Mutational analysis of a minibinder against sirohydrochlorin cobaltochelatase

The starting design is a 91-residue minibinder that lays its fifth strand along a strand of the target, sirohydrochlorin cobaltochelatase from Acidobacteriota, and rests its helix against a neighbouring target helix. All structures and binding outcomes described here are computed predictions, not measurements.

Target sequence: MSVKTAIIVFAHGSSVESANEAVRSVTAAVAQSGGFGLVETAFLELASPDLPEAVARVAGKGAVHVIVAPYFLTLGIHLQRDLPRIIADILRRHPGLRIEVTEPLDGHPALRDIVLDRVKKALEC

Starting design: SSARGRSVERRAPGVIIYRDEERPNTYVVELYDDDDDDDDDIPEDARLVMTRTLNVATGNFRLVAYSSDNAEEAFDRAMDALDEFLEELFQ

Predicted complex (target, then binder):
């Protein structure tokens, strides 16, 4: 029997709504390219839903496993402390739920390729 | 079983910390749901509640966590143990 897994792309959130929409576009692209049927975007602050609400939504749709992918270059000192506490608090409210948090973007070799691509295009002008 | 053959760097009630031999600057913090035991040894039947794989040079981590009635209190114990360990590591 397969486990129902949800993907949450988790970003900081911004008062600039186009920045939040860009994250939602990443979530949609991840869902399409990865073939994931249950996805959400969540924000730490300044945009909806926040992480507890995003988890509640996917759990209400039957997810028993949630993978949180931080859309951050790095977590920063505050989130390094706060994110595990936020996860623990969510889990108290969702018996039987499993939550994974992946590493943030920093350290992934694709970042080098993206920066290099941007630089090469600038050199072509 | 959860018997530990690893080289444990730090023990606290319900918590073990060891170095990840596959990745540089990386430590694993395992948290177990067995807080009735003041002993630093983790019983063989203790349930793993949270694993945090932490790069101490960057502060980035990955985490796996399961629902538990004691998760918040257990997290506080893990953070205290980790803070003490990191202080000793970087003296």
């Amino acid at each position: 029997m397969s486990v129902k897994t949800a993907i949450i792309v988790f970003a900081h959130g911004s008062s600039v709504e186009s920045a939040n929409e860009a994250v939602r576009s990443v979530t949609a692209a991840v869902a399409q390219s990865g073939g994931f049927g249950l996805v959400e975007t969540a924000f730490l602050e300044l945009a909806s839903p926040d992480l507890p609400e995003a988890v509640a939504r996917v759990a209400g749709k039957g997810a028993v496993h949630v993978i949180v992918a931080p859309y951050f270059l790095t977590l920063g000192i505050h989130l390094q402390r706060d994110l595990p506490r936020i996860i623990a608090d969510i889990l108290r409210r969702h018996p039987g739920l499993r939550i994974e948090v992946t590493e943030p973007l920093d350290g992934h070799p694709a970042l080098r390729d993206i920066v290099l691509d941007r630089v090469k295009k600038a050199l072509e002008c | 079983s959860s018997a530990r053959g690893r080289s444990v760097e730090r023990r606290a009630p319900g918590v073990i910390i060891y170095r990840d031999e596959e990745r540089p600057n990386t430590y694993v913090v395992e948290l177990y749901d067995d807080d009735d035991d003041d002993d630093d040894d983790i019983p063989e039947d203790a349930r793993l509640v949270m694993t945090r794989t932490l790069n101490v040079a960057t502060g980035n981590f990955r985490l796996v966590a399961y629902s538990s009635d004691n998760a918040e209190e257990a997290f506080d114990r893990a953070m205290d143990a980790l803070d003490e360990f990191l202080e000793e590591l970087f003296q």

Binder Leu63 and Ala65 form backbone hydrogen bonds with target Val101 and Ile99, while binder Phe61 sits against target Leu75, Gln80, Leu83 and Pro84. Binder Arg23, Glu72 and Asp76 form salt bridges with target Glu103, Arg92 and Arg85, respectively. Each candidate is made from the template, the best design so far, and compared with it. Residues belong to the binder unless assigned to the target.

Candidate 1. In terms of predicted binding, Gly59→Ala is a large step backward from the template. Gly59, in the fifth strand, only grazes target Gln80, yet with alanine the binder cannot be placed reliably. So slight a contact does not explain the loss; the site may need the small size or backbone freedom of glycine.

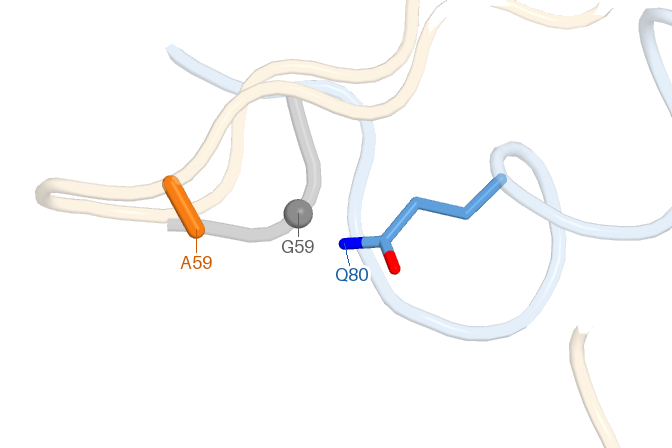
Gly59→Ala laid onto the template's pose near target Gln80, with the old residue in gray, the new in orange and the target in blue. The close-ups each come from a single predicted structure, whose polar contacts are dashed; some don't hold up in repeat predictions, and the text doesn't count them.

Candidate 2. With Asp69→Pro and Ala71→Ile, the interface is predicted to bind better. Ala71, in the helix, touches only target Ala88, whereas isoleucine also reaches target Leu91 and Arg92. Loop residue 69 makes no lasting contact in either form, although proline may stiffen the approach to the helix. The two effects cannot be separated, and both mutations enter the template.

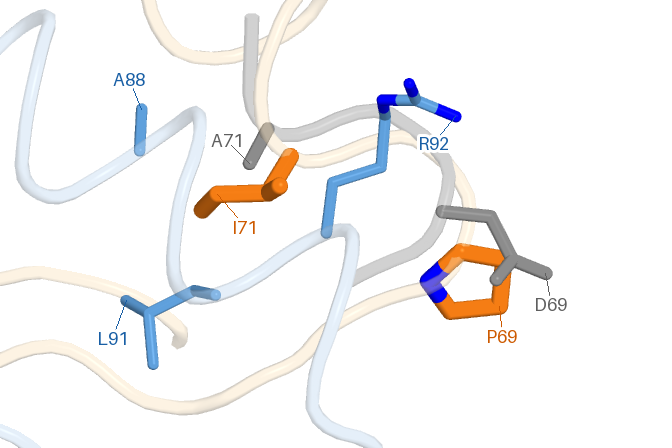
Ala71→Ile and Asp69→Pro, with target Ala88, Leu91 and Arg92.

Candidate 3. The Glu72→Val variant is expected to engage the target more strongly than the template does. Valine keeps this helix position against target Ala88, Asp89 and Arg92. It gives up the salt bridge to target Arg92 but also removes a negative charge beside target Asp89, and that relief plausibly outweighs the lost pairing. Val72 is carried forward.

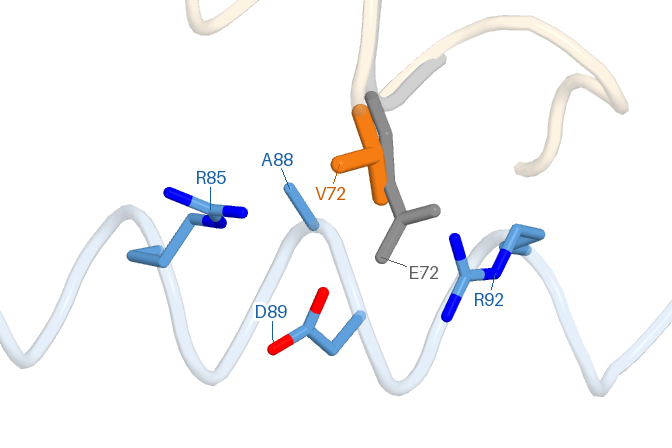
Glu72→Val, with target Arg85, Ala88, Asp89 and Arg92.

Candidate 4. Modelled engagement of the target by the Arg62→Lys variant is essentially unchanged. Both long, basic side chains lie against target Thr102 from the fifth strand, so the contact apparently does not need the guanidinium group. The template keeps arginine.

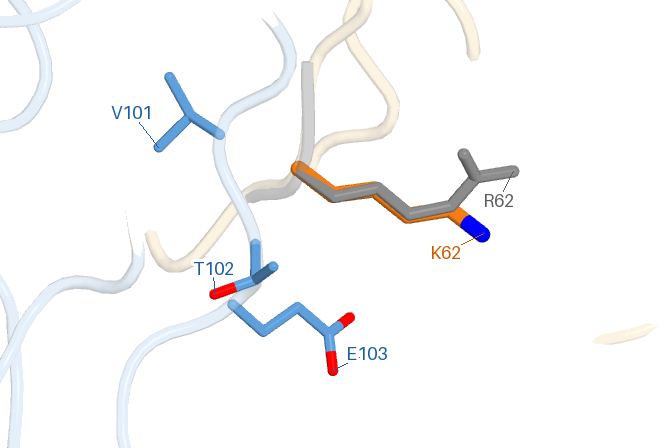
Arg62→Lys, with target Val101, Thr102 and Glu103.

Candidate 5. For computed binding, Ile71→Leu is a step backward. Leucine still meets target Ala88 and Leu91 but misses target Arg92. Nearby, the Ser67 side chain trades its hydrogen bonds to the backbone of target Gly96 and Leu97 for one to target Leu91. Since leucine and isoleucine are isomers, shape seems to matter here. Ile71 stays.

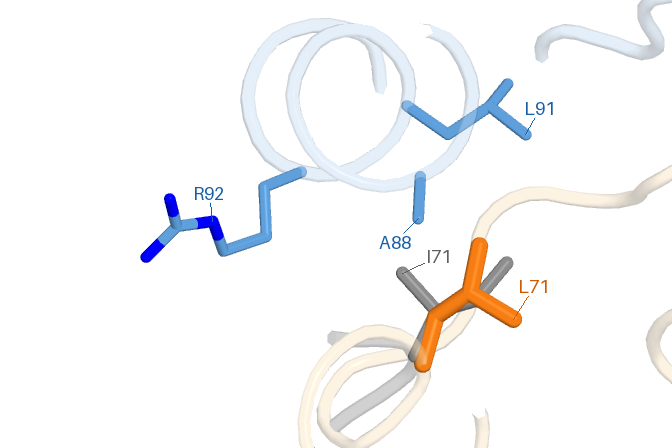
Ile71→Leu, with target Ala88, Leu91 and Arg92.

Candidate 6. With Ile71→Phe, the interface is predicted to bind far worse. As with leucine, contact with target Arg92 disappears and Ser67 changes partners; in addition, Val72 leaves target Ala88. The bulky ring probably fits poorly between the two helices, and the mutation is dropped.

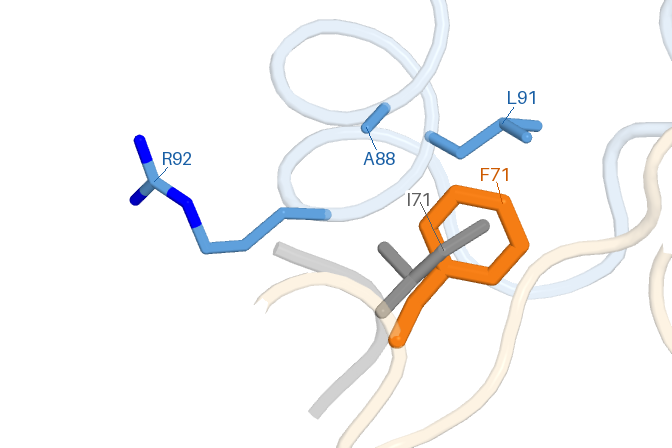
Ile71→Phe, with target Ala88, Leu91 and Arg92.

Candidate 7. The variant carrying Phe61→Leu, Ala65→Leu and Tyr66→Pro is expected to engage the target much less strongly than the template. In the template's fifth strand, Phe61 covers a largely nonpolar patch, Ala65 pairs with target Ile99, and Tyr66 leans on target Arg98. The variant has no dependable bound arrangement and is discarded. Proline suits strands poorly and is a likely culprit, but no mutation is tested alone.

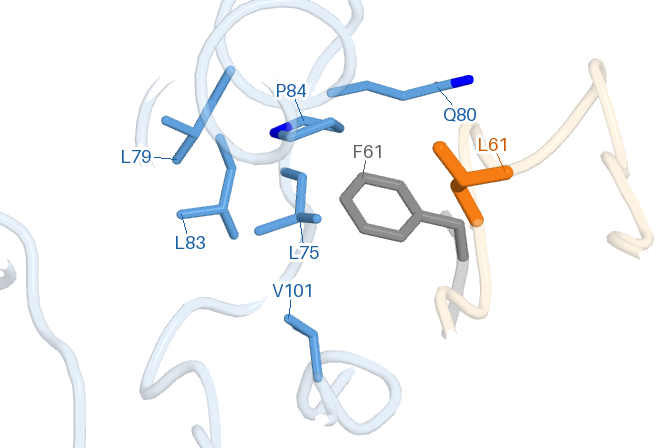
Phe61→Leu, with target Leu75, Leu79, Gln80, Leu83, Pro84 and Val101.

Candidate 8. With Leu31→Met, Arg52→Leu and Glu73→Arg, predicted engagement strengthens. In the fourth strand, Arg52 hydrogen-bonds to the backbone of target Gln80, whereas leucine merely brushes target Pro84. Residues 31 (third strand) and 73 (helix) have no stable target contact before or after. New contacts arise elsewhere: Met50 meets target Ala88, Phe61 reaches target Val101, and Ser68 forms a backbone hydrogen bond with target Leu91, against which Ser67 no longer rests. This suggests a subtle reseating that cannot be assigned to one mutation. All three enter the template.

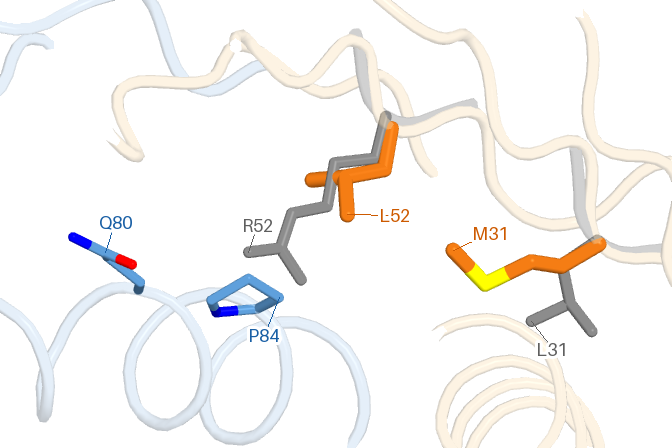
Arg52→Leu and Leu31→Met, with target Gln80 and Pro84.

Candidate 9. In terms of predicted binding, Arg23→Phe, Phe61→Met and Arg62→Leu together are neither a gain nor a loss. Loop residue 23 loses its salt bridge to target Glu103, which Leu62 now touches. Met61 keeps the ring's partners except target Leu83, while Leu54 and Asn55 pick up target Gln80. Gains and losses may cancel, and the template stands.

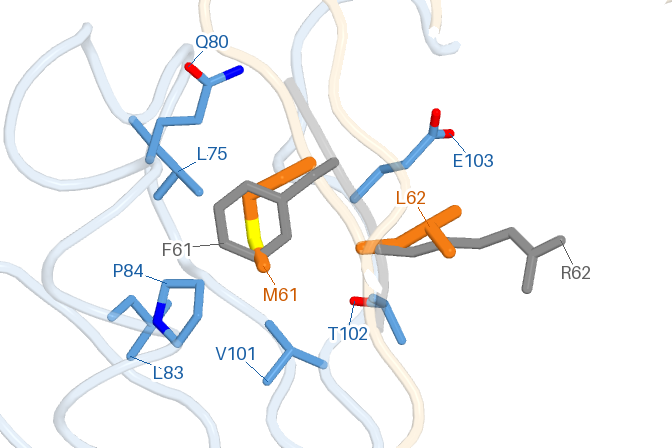
Phe61→Met and Arg62→Leu, with target Leu75, Gln80, Leu83, Pro84 and Val101 to Glu103.

Candidate 10. For the variant with Val64→Gln and Met79→Leu, the modelled interface binds worse. Val64 spans target Arg98 and Glu100, but glutamine, generally a weaker strand former, keeps only the latter. Helix residue 79 shifts from target Arg81 to target Pro84 and Arg85, and Met50 and Phe61 lose their recently gained contacts. Either mutation could be responsible, and neither is kept.

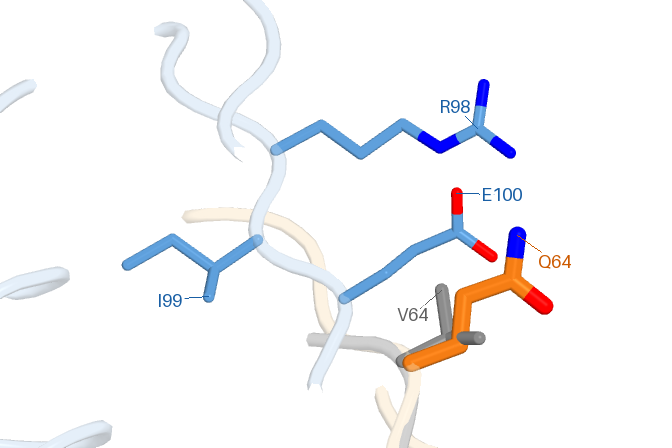
Val64→Gln, with target Arg98, Ile99 and Glu100.

Candidate 11. The variant with Asn60→Thr, Ser68→Thr and Val72→Asp is predicted to engage the target far more weakly than the template. Strand residue 60 still touches target Pro104, but loop residue 68 loses its backbone bond to target Leu91. Asp72 restores both the salt bridge to target Arg92 and the negative charge beside target Asp89, without valine's packing. That exchange probably contributes, given candidate 3. The set is discarded.

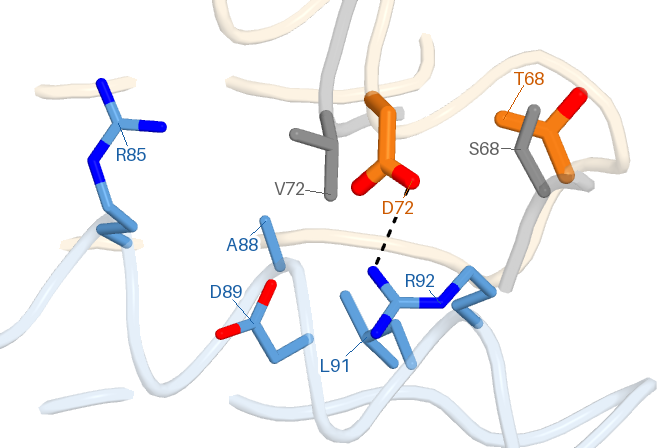
Val72→Asp and Ser68→Thr, with target Arg85, Ala88, Asp89, Leu91 and Arg92.

Candidate 12. With Arg47→Glu, Ser67→Asn and Ile71→Leu, computed engagement falls sharply. The Ser67 hydroxyl bonds to the backbone of target His94, Gly96 and Leu97, whereas asparagine retains only the main-chain bond to target Leu97. Leu71 again misses target Arg92, and residue 47, in the fourth strand, has no steady partner either way. Disruption of the loop likely adds to the cost of Leu71, and the template is retained.

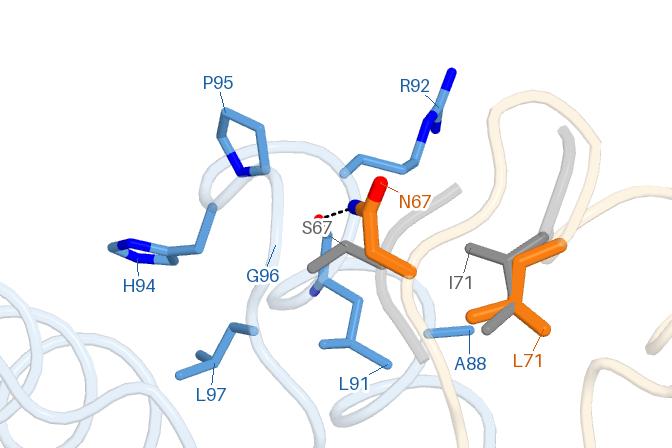
Ser67→Asn and Ile71→Leu, with target Ala88, Leu91, Arg92 and His94 to Leu97.

Candidate 13. For predicted binding, Ile16→Arg, Val29→Ile and Leu52→Ile amount to no real change. Residues 16 and 29, in the second and third strands, make no persistent target contact in either form. Ile52 rests more fully on target Pro84 than leucine does, apparently to little effect. None is carried forward.

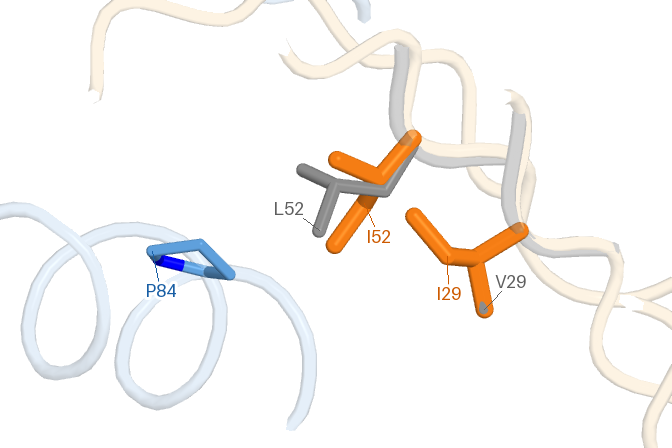
Leu52→Ile and Val29→Ile, with target Pro84.

Candidate 14. With Met79→Ala, the interface is expected to bind about as well as before. Alanine still touches target Arg81, which Phe75 now also reaches; Leu63 gains target Ile87 while Phe61 loses target Val101. The long side chain seems dispensable at this helix position, although the template keeps it.

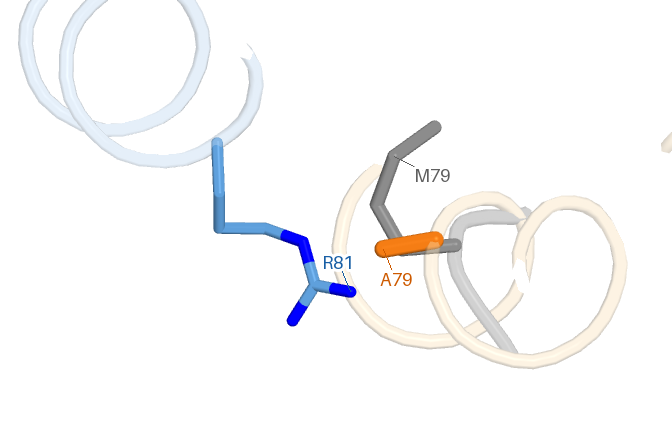
Met79→Ala, with target Arg81.

Candidate 15. The variant with Phe61→Tyr, Ala65→Tyr and Phe75→Arg is predicted to engage the target far less strongly than the template. It adds a hydroxyl at the nonpolar patch, enlarges the residue paired with target Ile99, and replaces a ring lying on target Pro84 and Arg85 with a positive charge. No reliable complex emerges, so crowding and repulsion remain conjectures. The mutations are dropped.

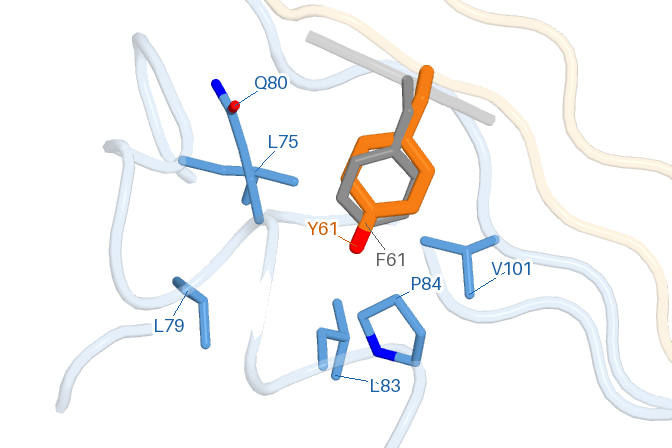
Phe61→Tyr, with target Leu75, Leu79, Gln80, Leu83, Pro84 and Val101.

Candidate 16. With Ser68→Gln, Asp76→Ser and Leu82→Gln, modelled engagement wanes. Each position loses its contact: the loop's backbone bond to target Leu91, the helix's salt bridge to target Arg85, and a glancing touch on target Arg81, respectively. The first two losses seem likelier to matter, but they are not separated here. The template stands.

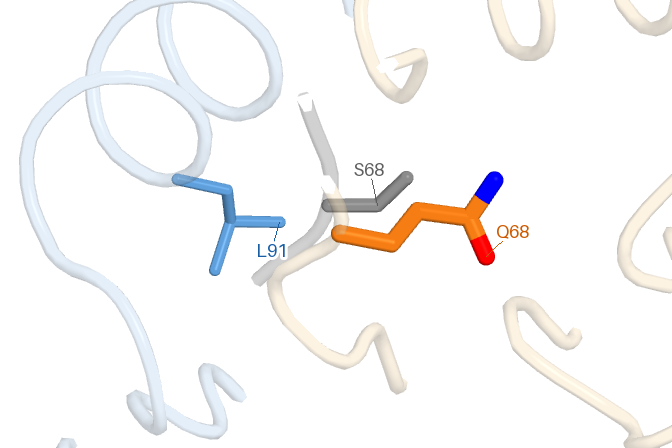
Ser68→Gln, with target Leu91.

Candidate 17. In terms of predicted binding, Ser68→Thr alone is a setback. The backbone bond to target Leu91 disappears, and the Ser67 side chain turns from target Leu97 to target Leu91. Met50 also leaves target Ala88, and Val72 leaves target Asp89. One added methyl group appears enough to unsettle this loop, so serine stays.

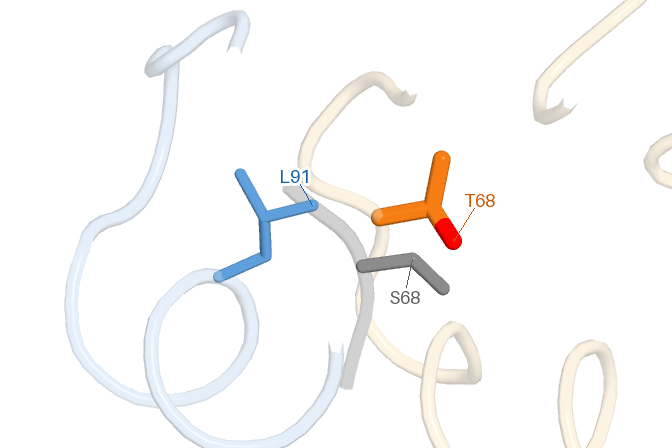
Ser68→Thr, with target Leu91.

Candidate 18. With Met50→His, Asn60→Leu and Ser68→Glu, the computed interface binds far worse. The more polar His50, in the fourth strand, loses target Ala88, while Leu60 keeps target Pro104. Glu68 forfeits the bond to target Leu91, and Val72 parts from target Ala88 and Asp89. The disturbed loop probably contributes, though its share is unknown. None is kept.

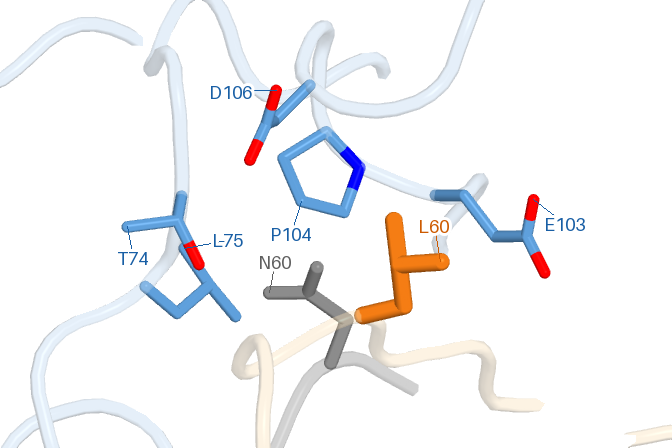
Asn60→Leu, with target Thr74, Leu75, Glu103, Pro104 and Asp106.

The best design overall is candidate 8, which carries Leu31→Met, Arg52→Leu, Asp69→Pro, Ala71→Ile, Glu72→Val and Glu73→Arg. It is predicted to bind far better than the starting design, and its interface is modelled with confidence.

Final design: SSARGRSVERRAPGVIIYRDEERPNTYVVEMYDDDDDDDDDIPEDARLVMTLTLNVATGNFRLVAYSSPNIVRAFDRAMDALDEFLEELFQ

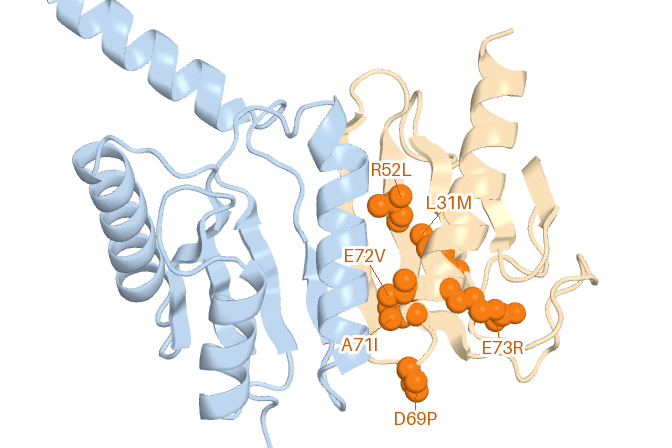
The final complex, with the target in pale blue, the binder in pale orange and side chains that differ from the start as orange spheres.

Against this target, the predictions favor a binder strand that pairs with target Ile99 and Val101 through Ala65 and Leu63, with glycine at 59 and a large nonpolar side chain such as phenylalanine at 61. In the following loop they favor small serines at 67 and 68, which bond to the target backbone. Facing the target helix, they favor isoleucine over leucine or phenylalanine at 71, and uncharged valine over an acidic residue at 72. Met50, Val64, Phe75 and the Asp76 salt bridge also appear worth keeping, although they are altered only in combinations. Positions 62 and 79 are more forgiving, accepting lysine and alanine, respectively. The changes to avoid are larger residues at 59, 67 or 68, negative charge beside target Asp89 and, more tentatively, proline at 66 or a bulky side chain at 65.